# Designing an antibody Fv against a bacterial transporter

The target is a bacterial protein annotated as a transporter, possibly one domain of it: MQQNNRTDDILHGVTLAMILDFLVHEYGFEELSKMIRINCFKSHPSKESSLKFLRKTEWARLQVQGLYVRTKLEKR

The starting binder, with each chain numbered sequentially and its residues prefixed H: (heavy) or L: (light): VH: QVQLVQSGAEVKKPGSSVKVSCKASGYDLDIFTMHWVRQAPGQGLEWIGVIVLILKYIAYNQKFKGRATITADKSTSTAYMELSSLRSEDTAVYYCARPSDEFFFFDGALDVWGQGTLVTVSS VL: QIQLTQSPSSLSASVGDRVTITCSASSSSYYLYWYQQKPGKAPKAWIYKDSNLESGVPSRFSGSGSGTDYTLTISSLQPEDFATYYCQQYFGLITTFGGGTKVEIK

The predicted pose of the binder on its target:
Amino acid sequence: MQQNNRTDDILHGVTLAMILDFLVHEYGFEELSKMIRINCFKSHPSKESSLKFLRKTEWARLQVQGLYVRTKLEKR
Amino acid sequence: QVQLVQSGAEVKKPGSSVKVSCKASGYDLDIFTMHWVRQAPGQGLEWIGVIVLILKYIAYNQKFKGRATITADKSTSTAYMELSSLRSEDTAVYYCARPSDEFFFFDGALDVWGQGTLVTVSS
Amino acid sequence: QIQLTQSPSSLSASVGDRVTITCSASSSSYYLYWYQQKPGKAPKAWIYKDSNLESGVPSRFSGSGSGTDYTLTISSLQPEDFATYYCQQYFGLITTFGGGTKVEIK
Repeated sequence: MQQNNRTDDILHGVTLAMILDFLVHEYGFEELSKMIRINCFKSHPSKESSLKFLRKTEWARLQVQGLYVRTKLEKR
Repeated sequence: QVQLVQSGAEVKKPGSSVKVSCKASGYDLDIFTMHWVRQAPGQGLEWIGVIVLILKYIAYNQKFKGRATITADKSTSTAYMELSSLRSEDTAVYYCARPSDEFFFFDGALDVWGQGTLVTVSS
Repeated sequence: QIQLTQSPSSLSASVGDRVTITCSASSSSYYLYWYQQKPGKAPKAWIYKDSNLESGVPSRFSGSGSGTDYTLTISSLQPEDFATYYCQQYFGLITTFGGGTKVEIK
């Protein structure tokens, strides 16, 4: 039984919208903007504008997914 | 503390392949990001690529795309970089390196480096 | 694409001199990183996120940026500062290194 299966379980069935909802609830946009340097978290942030940007921008999406996994592991 | 231990030096003929391993130890990693960087004798650092294992994502320097293959095995905490169709200009020390906060900010400073693996390509 | 131009490619200076190495980046939107490498050794992370010194780095080192020009400065060069210094910048998960600046002590 290896820990890599737990990481896959964390992301299984989780949409980008669900990830963003969770992170905004956990940290708020102000703290998110300090963790992940993207403009949509700084300038007039909203879940809708952030989701739109993240759907188009792979590197930013990967950063957000990584933060989600870390946050879930830290809460265990 | 995290350590990266690489496989030993190799001597290869042109046209062959080499596979360098990099074993992470010091704590149990569910998630890691691993970069590969090479340095030819007397030359600068050249980035080869990165694996972000938790996201099943790999990116390569375009120069090496098609020749380099980066993989990892979570069960043994080992990353691999394979370079095919070797030429004399591939003679270099190959490093694995990672940020200490690998799964949080994938663009962090590379503050943990393996000891390097010398690959010599000669006939 | 990320392009990093370091200058000078090498320099020779006396103990006590102020040394400045530049790295010209294609973008000011991303953090710049500096590494020190001594012969036969792996690079060491030296300065992160433009200006923050890694643990154990002497306070005579500093980093700064203005526009796309970034500098590493040694306020009073010491013999142990003989090394090659590399800058690095990311574009997403893709990165590159500058060509390096070799610092030699006279």

Every structure and outcome here is a computed view of the interface, and none comes from a laboratory measurement.

## 1. H:Phe105Gly

If the binder takes on H:Phe105Gly, its engagement with the target is predicted to be impaired. In the parent sequence, meaning the best design so far, this CDR-H3 phenylalanine only grazes target Gln63, yet the mutant cannot be placed reliably on the target. Glycine removes the ring and frees the backbone, which may unsettle the loop. Phenylalanine stays.

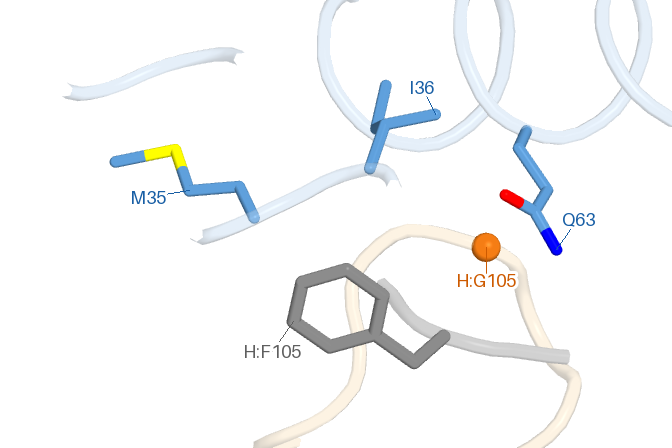
H:Phe105Gly, with the old side chain in gray, the new residue in orange, and target Met35, Ile36 and Gln63 in blue. Dashes in these pictures mark polar contacts in a single prediction; the text counts only contacts that most of the models share.

## 2. H:Asp28His

I'd call H:Asp28His about neutral for predicted binding. Neither residue at this CDR-H1 position holds a lasting contact with the target, which probably explains the tolerance. The binder shifts, bringing L:Tyr30 against target Trp59 and separating H:Phe104 from target Leu67. The parent sequence is kept.

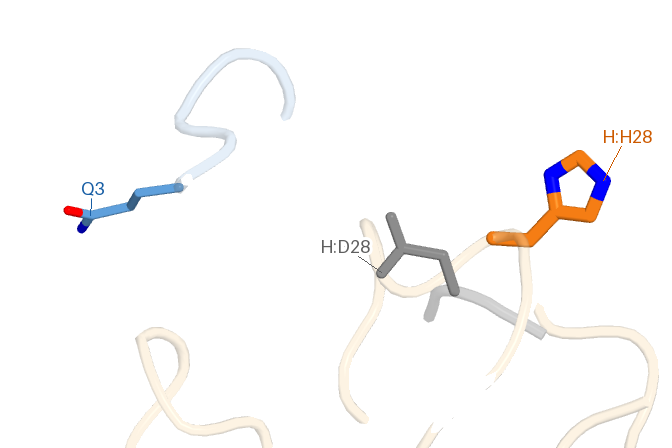
H:Asp28His, shown with target Gln3.

## 3. L:Leu93Arg

Computationally, the mutant carrying L:Leu93Arg binds unfavorably compared with the parent sequence. The CDR-L3 leucine rests against target Leu62, whereas arginine leaves the binder without a well-defined placement. A long, charged side chain seems a poor substitute in this hydrophobic pairing, and leucine is retained.

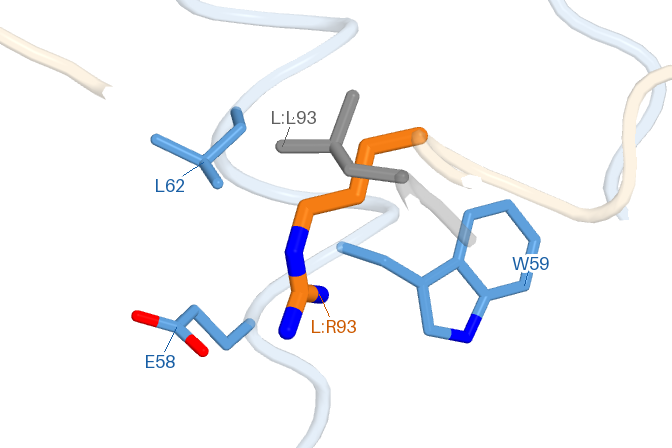
L:Leu93Arg, shown with target Glu58, Trp59 and Leu62.

## 4. H:Phe105Gln

Carrying H:Phe105Gln, the binder is impaired in modelled binding relative to the parent sequence. The light touch on target Gln63 again gives way to an uncertain binding geometry. Glutamine lacks glycine's backbone freedom, so the two mutants together suggest that the ring's bulk or hydrophobicity matters. The replacement is dropped.

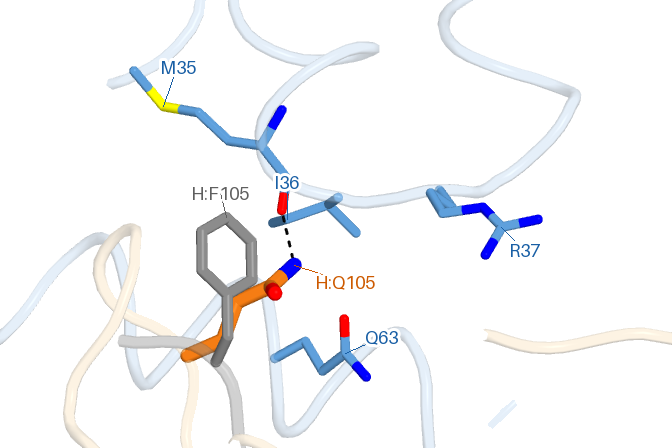
H:Phe105Gln, shown with target Met35, Ile36, Arg37 and Gln63.

## 5. H:Asp30Leu

If the binder takes on H:Asp30Leu, its engagement is expected to be roughly preserved. The CDR-H1 aspartate brushes target Asn4, Arg6, Thr7 and Leu73, while leucine settles against Thr7. Trading a charge for this small nonpolar contact brings no clear advantage, so aspartate remains.

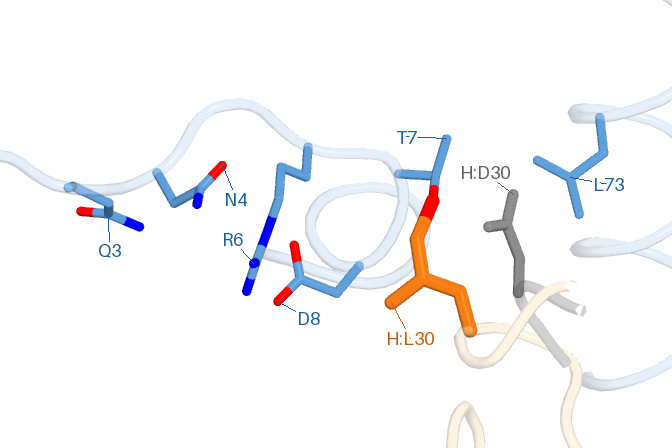
H:Asp30Leu, shown with target Asn4, Arg6, Thr7, Asp8 and Leu73.

## 6. L:Gly92Arg

I'd call L:Gly92Arg a predicted winner for binding the target. Glycine in CDR-L3 scarcely reaches target Trp59. Arginine lies against it and adds a backbone hydrogen bond with target Gln63, while H:Leu55 gains contact with target Gly66. Arginine's long chain and flat, positive tip suit an aromatic ring, which plausibly contributes to the gain. This mutant becomes the parent sequence.

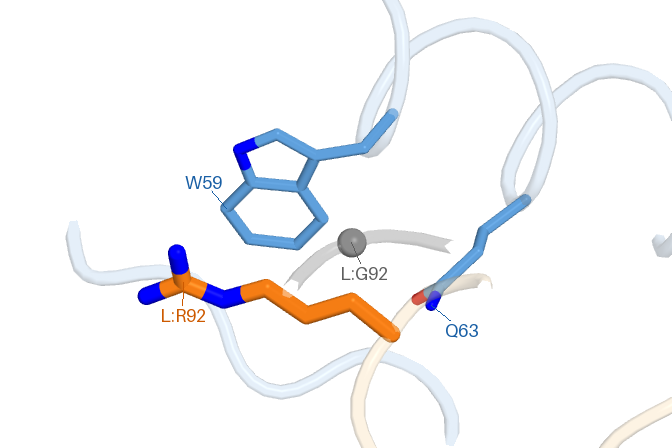
L:Gly92Arg, shown with target Trp59 and Gln63.

## 7. H:Phe103Leu

Computationally, the binder carrying H:Phe103Leu binds favorably compared with the parent sequence. Both side chains at this CDR-H3 position sit against target Arg70 and Leu73, so the contacts do not explain the difference. Perhaps the smaller, still hydrophobic leucine fits the helix surface more easily. It is carried forward alongside L:Arg92.

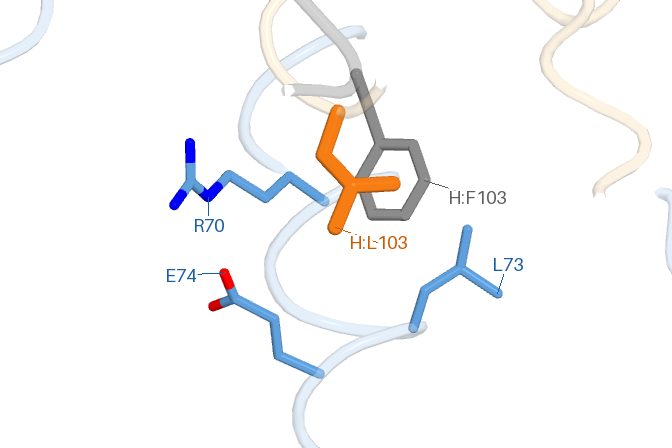
H:Phe103Leu, shown with target Arg70, Leu73 and Glu74.

## 8. L:Arg92Glu

With L:Arg92Glu, the binder is weaker in predicted binding than the parent sequence. Glutamate still meets target Trp59, but the backbone hydrogen bond with target Gln63 disappears. A shorter, negative side chain may be a poorer partner for the electron-rich ring and may position the loop differently. Arginine stays.

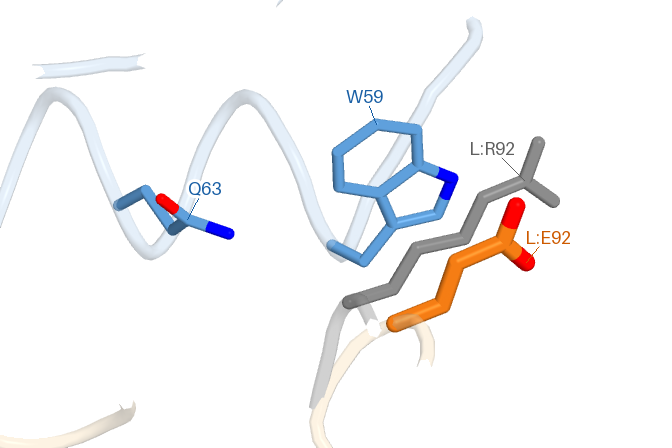
L:Arg92Glu, shown with target Trp59 and Gln63.

## 9. H:Ile54Arg

If the binder takes on H:Ile54Arg, its engagement is predicted to be severely impaired. The CDR-H2 isoleucine makes a hydrophobic contact with target Val69, and with arginine no dependable arrangement of the complex emerges. The site probably accommodates a compact nonpolar group much better than a long, charged one. The parent sequence stands.

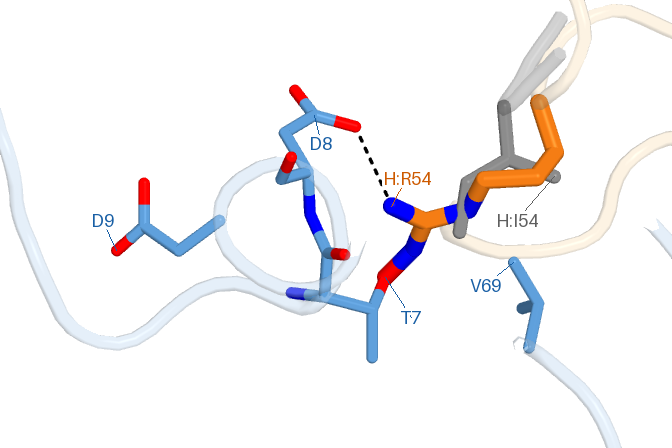
H:Ile54Arg, shown with target Thr7, Asp8, Asp9 and Val69.

## 10. L:Ser29Asp

I'd call L:Ser29Asp a winner for modelled binding. The CDR-L1 serine has a backbone hydrogen bond with target Arg37, whereas aspartate only skims that residue, so direct contacts do not account for the improvement. Attraction between opposite charges, which needs no close packing, is one possible reason. The replacement joins the parent sequence.

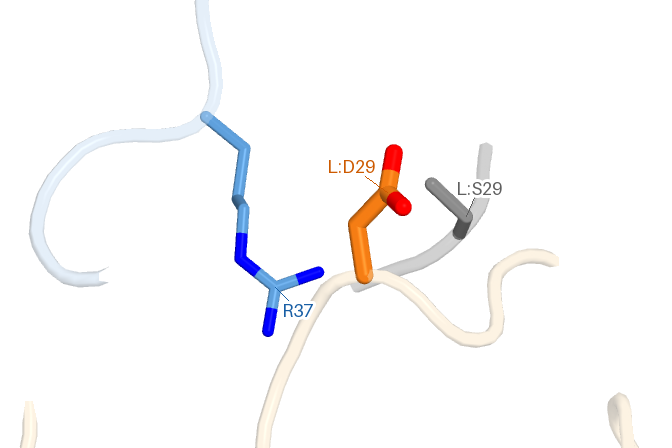
L:Ser29Asp, shown with target Arg37.

## 11. H:Ile54Tyr

Computationally, the H:Ile54Tyr mutant binds far less favorably than the parent sequence. Isoleucine now leans on target Thr7, and tyrosine reaches both Thr7 and Val69, but the binder moves. The salt bridge from framework H:Lys74 to target Asp8 is lost, as is the contact of H:Leu55 with target Gly66.

There are compensations: H:Asp30 leaves the like charge of target Asp8 and gains a backbone hydrogen bond with target Thr7, and H:Phe104 meets target Leu67. Even so, the bulky ring seems to push the binder into a poorer fit. Isoleucine is retained.

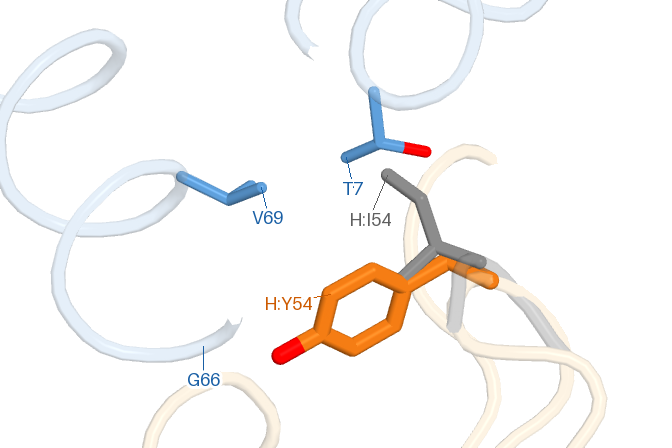
H:Ile54Tyr, shown with target Thr7, Gly66 and Val69.

## 12. H:Phe105Gly

Carrying H:Phe105Gly, the binder is greatly impaired in predicted binding relative to the current parent sequence. The phenylalanine now covers target Gly66 and Val69, while glycine holds no stable contact. The binder repositions, with H:Phe104 moving onto those residues and H:Ile54 reaching Val69. Meanwhile H:Leu55 leaves Gly66, and H:Leu103 loses a backbone hydrogen bond with target Arg70.

A glycine in a helix leaves a shallow hollow that a ring can fill. That role may explain why the replacement costs more here than in the starting design. It is not kept.

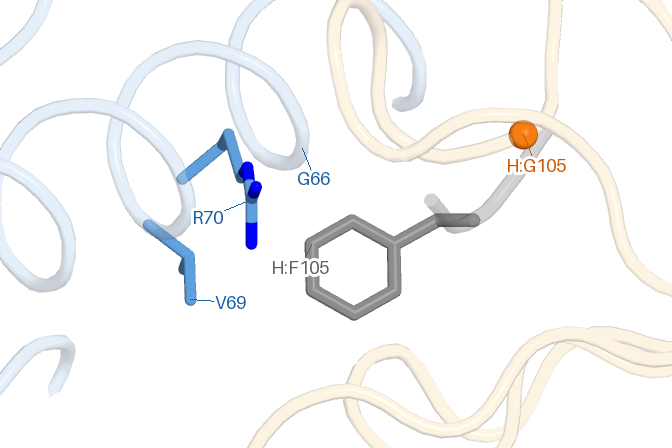
H:Phe105Gly, shown with target Gly66, Val69 and Arg70.

## 13. L:Leu93Asp

If the binder takes on L:Leu93Asp, its engagement is expected to fall sharply. Leucine spans target Trp59 and Leu62, but aspartate keeps only Trp59. Elsewhere, H:Asp30 moves away from target Asp8 and hydrogen-bonds to target Asn4, without rescuing the mutant. Both charges have now fared poorly at this position, suggesting that target Leu62 needs a hydrophobic partner. Leucine stays.

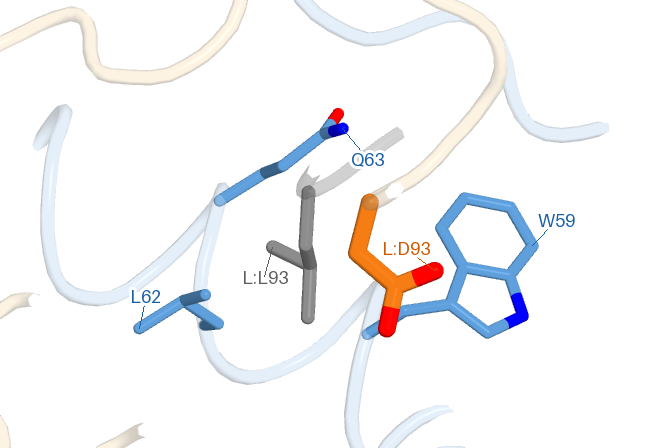
L:Leu93Asp, shown with target Trp59, Leu62 and Gln63.

## 14. H:Phe104Ala

I'd call H:Phe104Ala roughly neutral for computed binding. The CDR-H3 ring lies against target Arg70, which alanine hardly reaches. Either that contact contributes little, or its loss is offset as H:Asp30 separates from the similarly charged target Asp8. The parent sequence is unchanged.

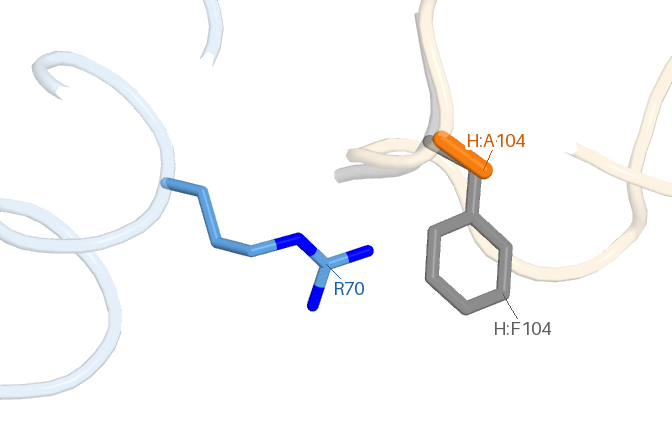
H:Phe104Ala, shown with target Arg70.

## 15. H:Leu103Trp

Computationally, the binder carrying H:Leu103Trp binds very unfavorably compared with the parent sequence. Leucine nestles against target Arg70, Leu73 and Glu74, with a backbone hydrogen bond to Arg70. Tryptophan keeps only the packing against Arg70 and Leu73.

The salt bridges from H:Asp101 to target Arg70 and from H:Lys74 to target Asp8 also break, although H:Asp30 escapes its repulsion with Asp8. The large indole may hold the surfaces apart, consistent with leucine also outperforming phenylalanine. Leucine is kept.

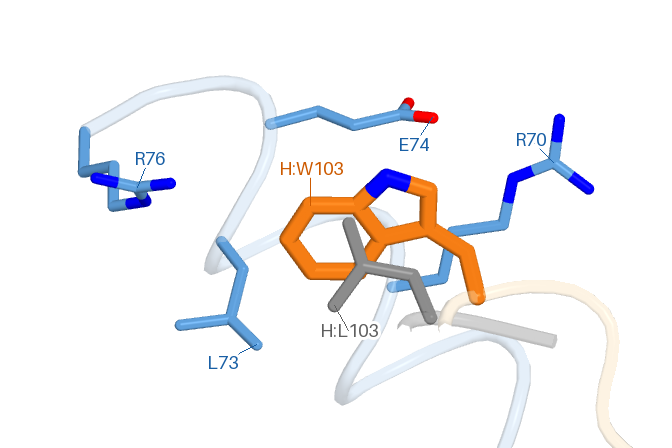
H:Leu103Trp, shown with target Arg70, Leu73, Glu74 and Arg76.

## 16. L:Arg92Glu

With L:Arg92Glu, the binder is far weaker in predicted binding than the parent sequence, which now includes L:Asp29. As before, glutamate stays on target Trp59 but forfeits the backbone hydrogen bond with target Gln63. This time H:Leu55 also leaves target Leu62, and H:Leu103 loses its backbone hydrogen bond with target Arg70. These distant losses may explain the larger penalty, despite relief of the repulsion between H:Asp30 and target Asp8. Arginine remains.

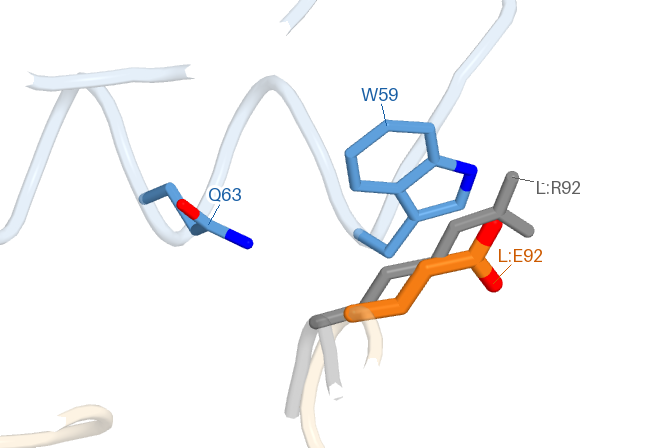
L:Arg92Glu, shown with target Trp59 and Gln63.

## The resulting design

The best design combines L:Gly92Arg, H:Phe103Leu and L:Ser29Asp. It is predicted to bind far better than the starting design, with moderate confidence in the modelled interface.

Its sequence is: VH: QVQLVQSGAEVKKPGSSVKVSCKASGYDLDIFTMHWVRQAPGQGLEWIGVIVLILKYIAYNQKFKGRATITADKSTSTAYMELSSLRSEDTAVYYCARPSDELFFFDGALDVWGQGTLVTVSS VL: QIQLTQSPSSLSASVGDRVTITCSASSSDYYLYWYQQKPGKAPKAWIYKDSNLESGVPSRFSGSGSGTDYTLTISSLQPEDFATYYCQQYFRLITTFGGGTKVEIK

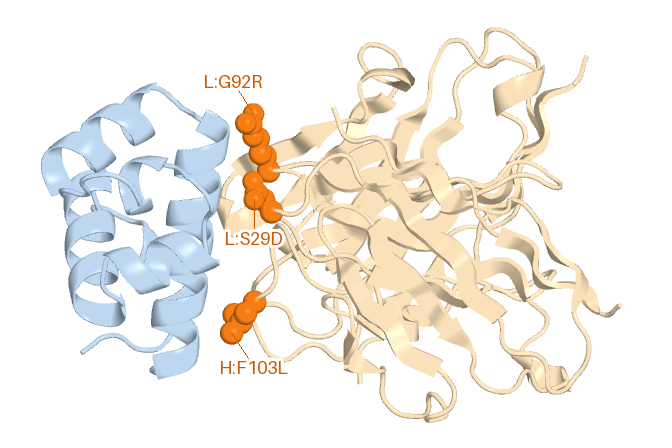
The whole final complex, with the target in pale blue, the binder in pale orange, and the side chains that differ from the start as orange spheres.

## What this target wants from a binder

The predictions favor hydrophobic coverage of the target's helical surface from Trp59 to Glu74. Target Leu62 gathers L:Leu93, H:Leu55, H:Tyr57 and H:Phe106, though only the first was varied. The ring of H:Phe105 covers target Gly66 and Val69. Moderate size is preferred at H:Leu103, against target Arg70, Leu73 and Glu74, and at H:Ile54, which joins H:Ile31 on target Thr7.

Around this core, they favor L:Arg92 on target Trp59, with its backbone hydrogen bond to target Gln63, and L:Asp29, possibly for its charge near target Arg37. Salt bridges from H:Asp101 to target Arg70 and from H:Lys74 to target Asp8 look worth preserving, although no mutant isolates them.

The replacements to avoid, on these predictions, are a charge in place of L:Leu93, glutamate for L:Arg92, long or bulky residues for H:Ile54, aromatic rings for H:Leu103, and removal of the H:Phe105 ring. H:Asp28, H:Asp30 and H:Phe104 each tolerate the replacement tried and appear to leave more room for variation.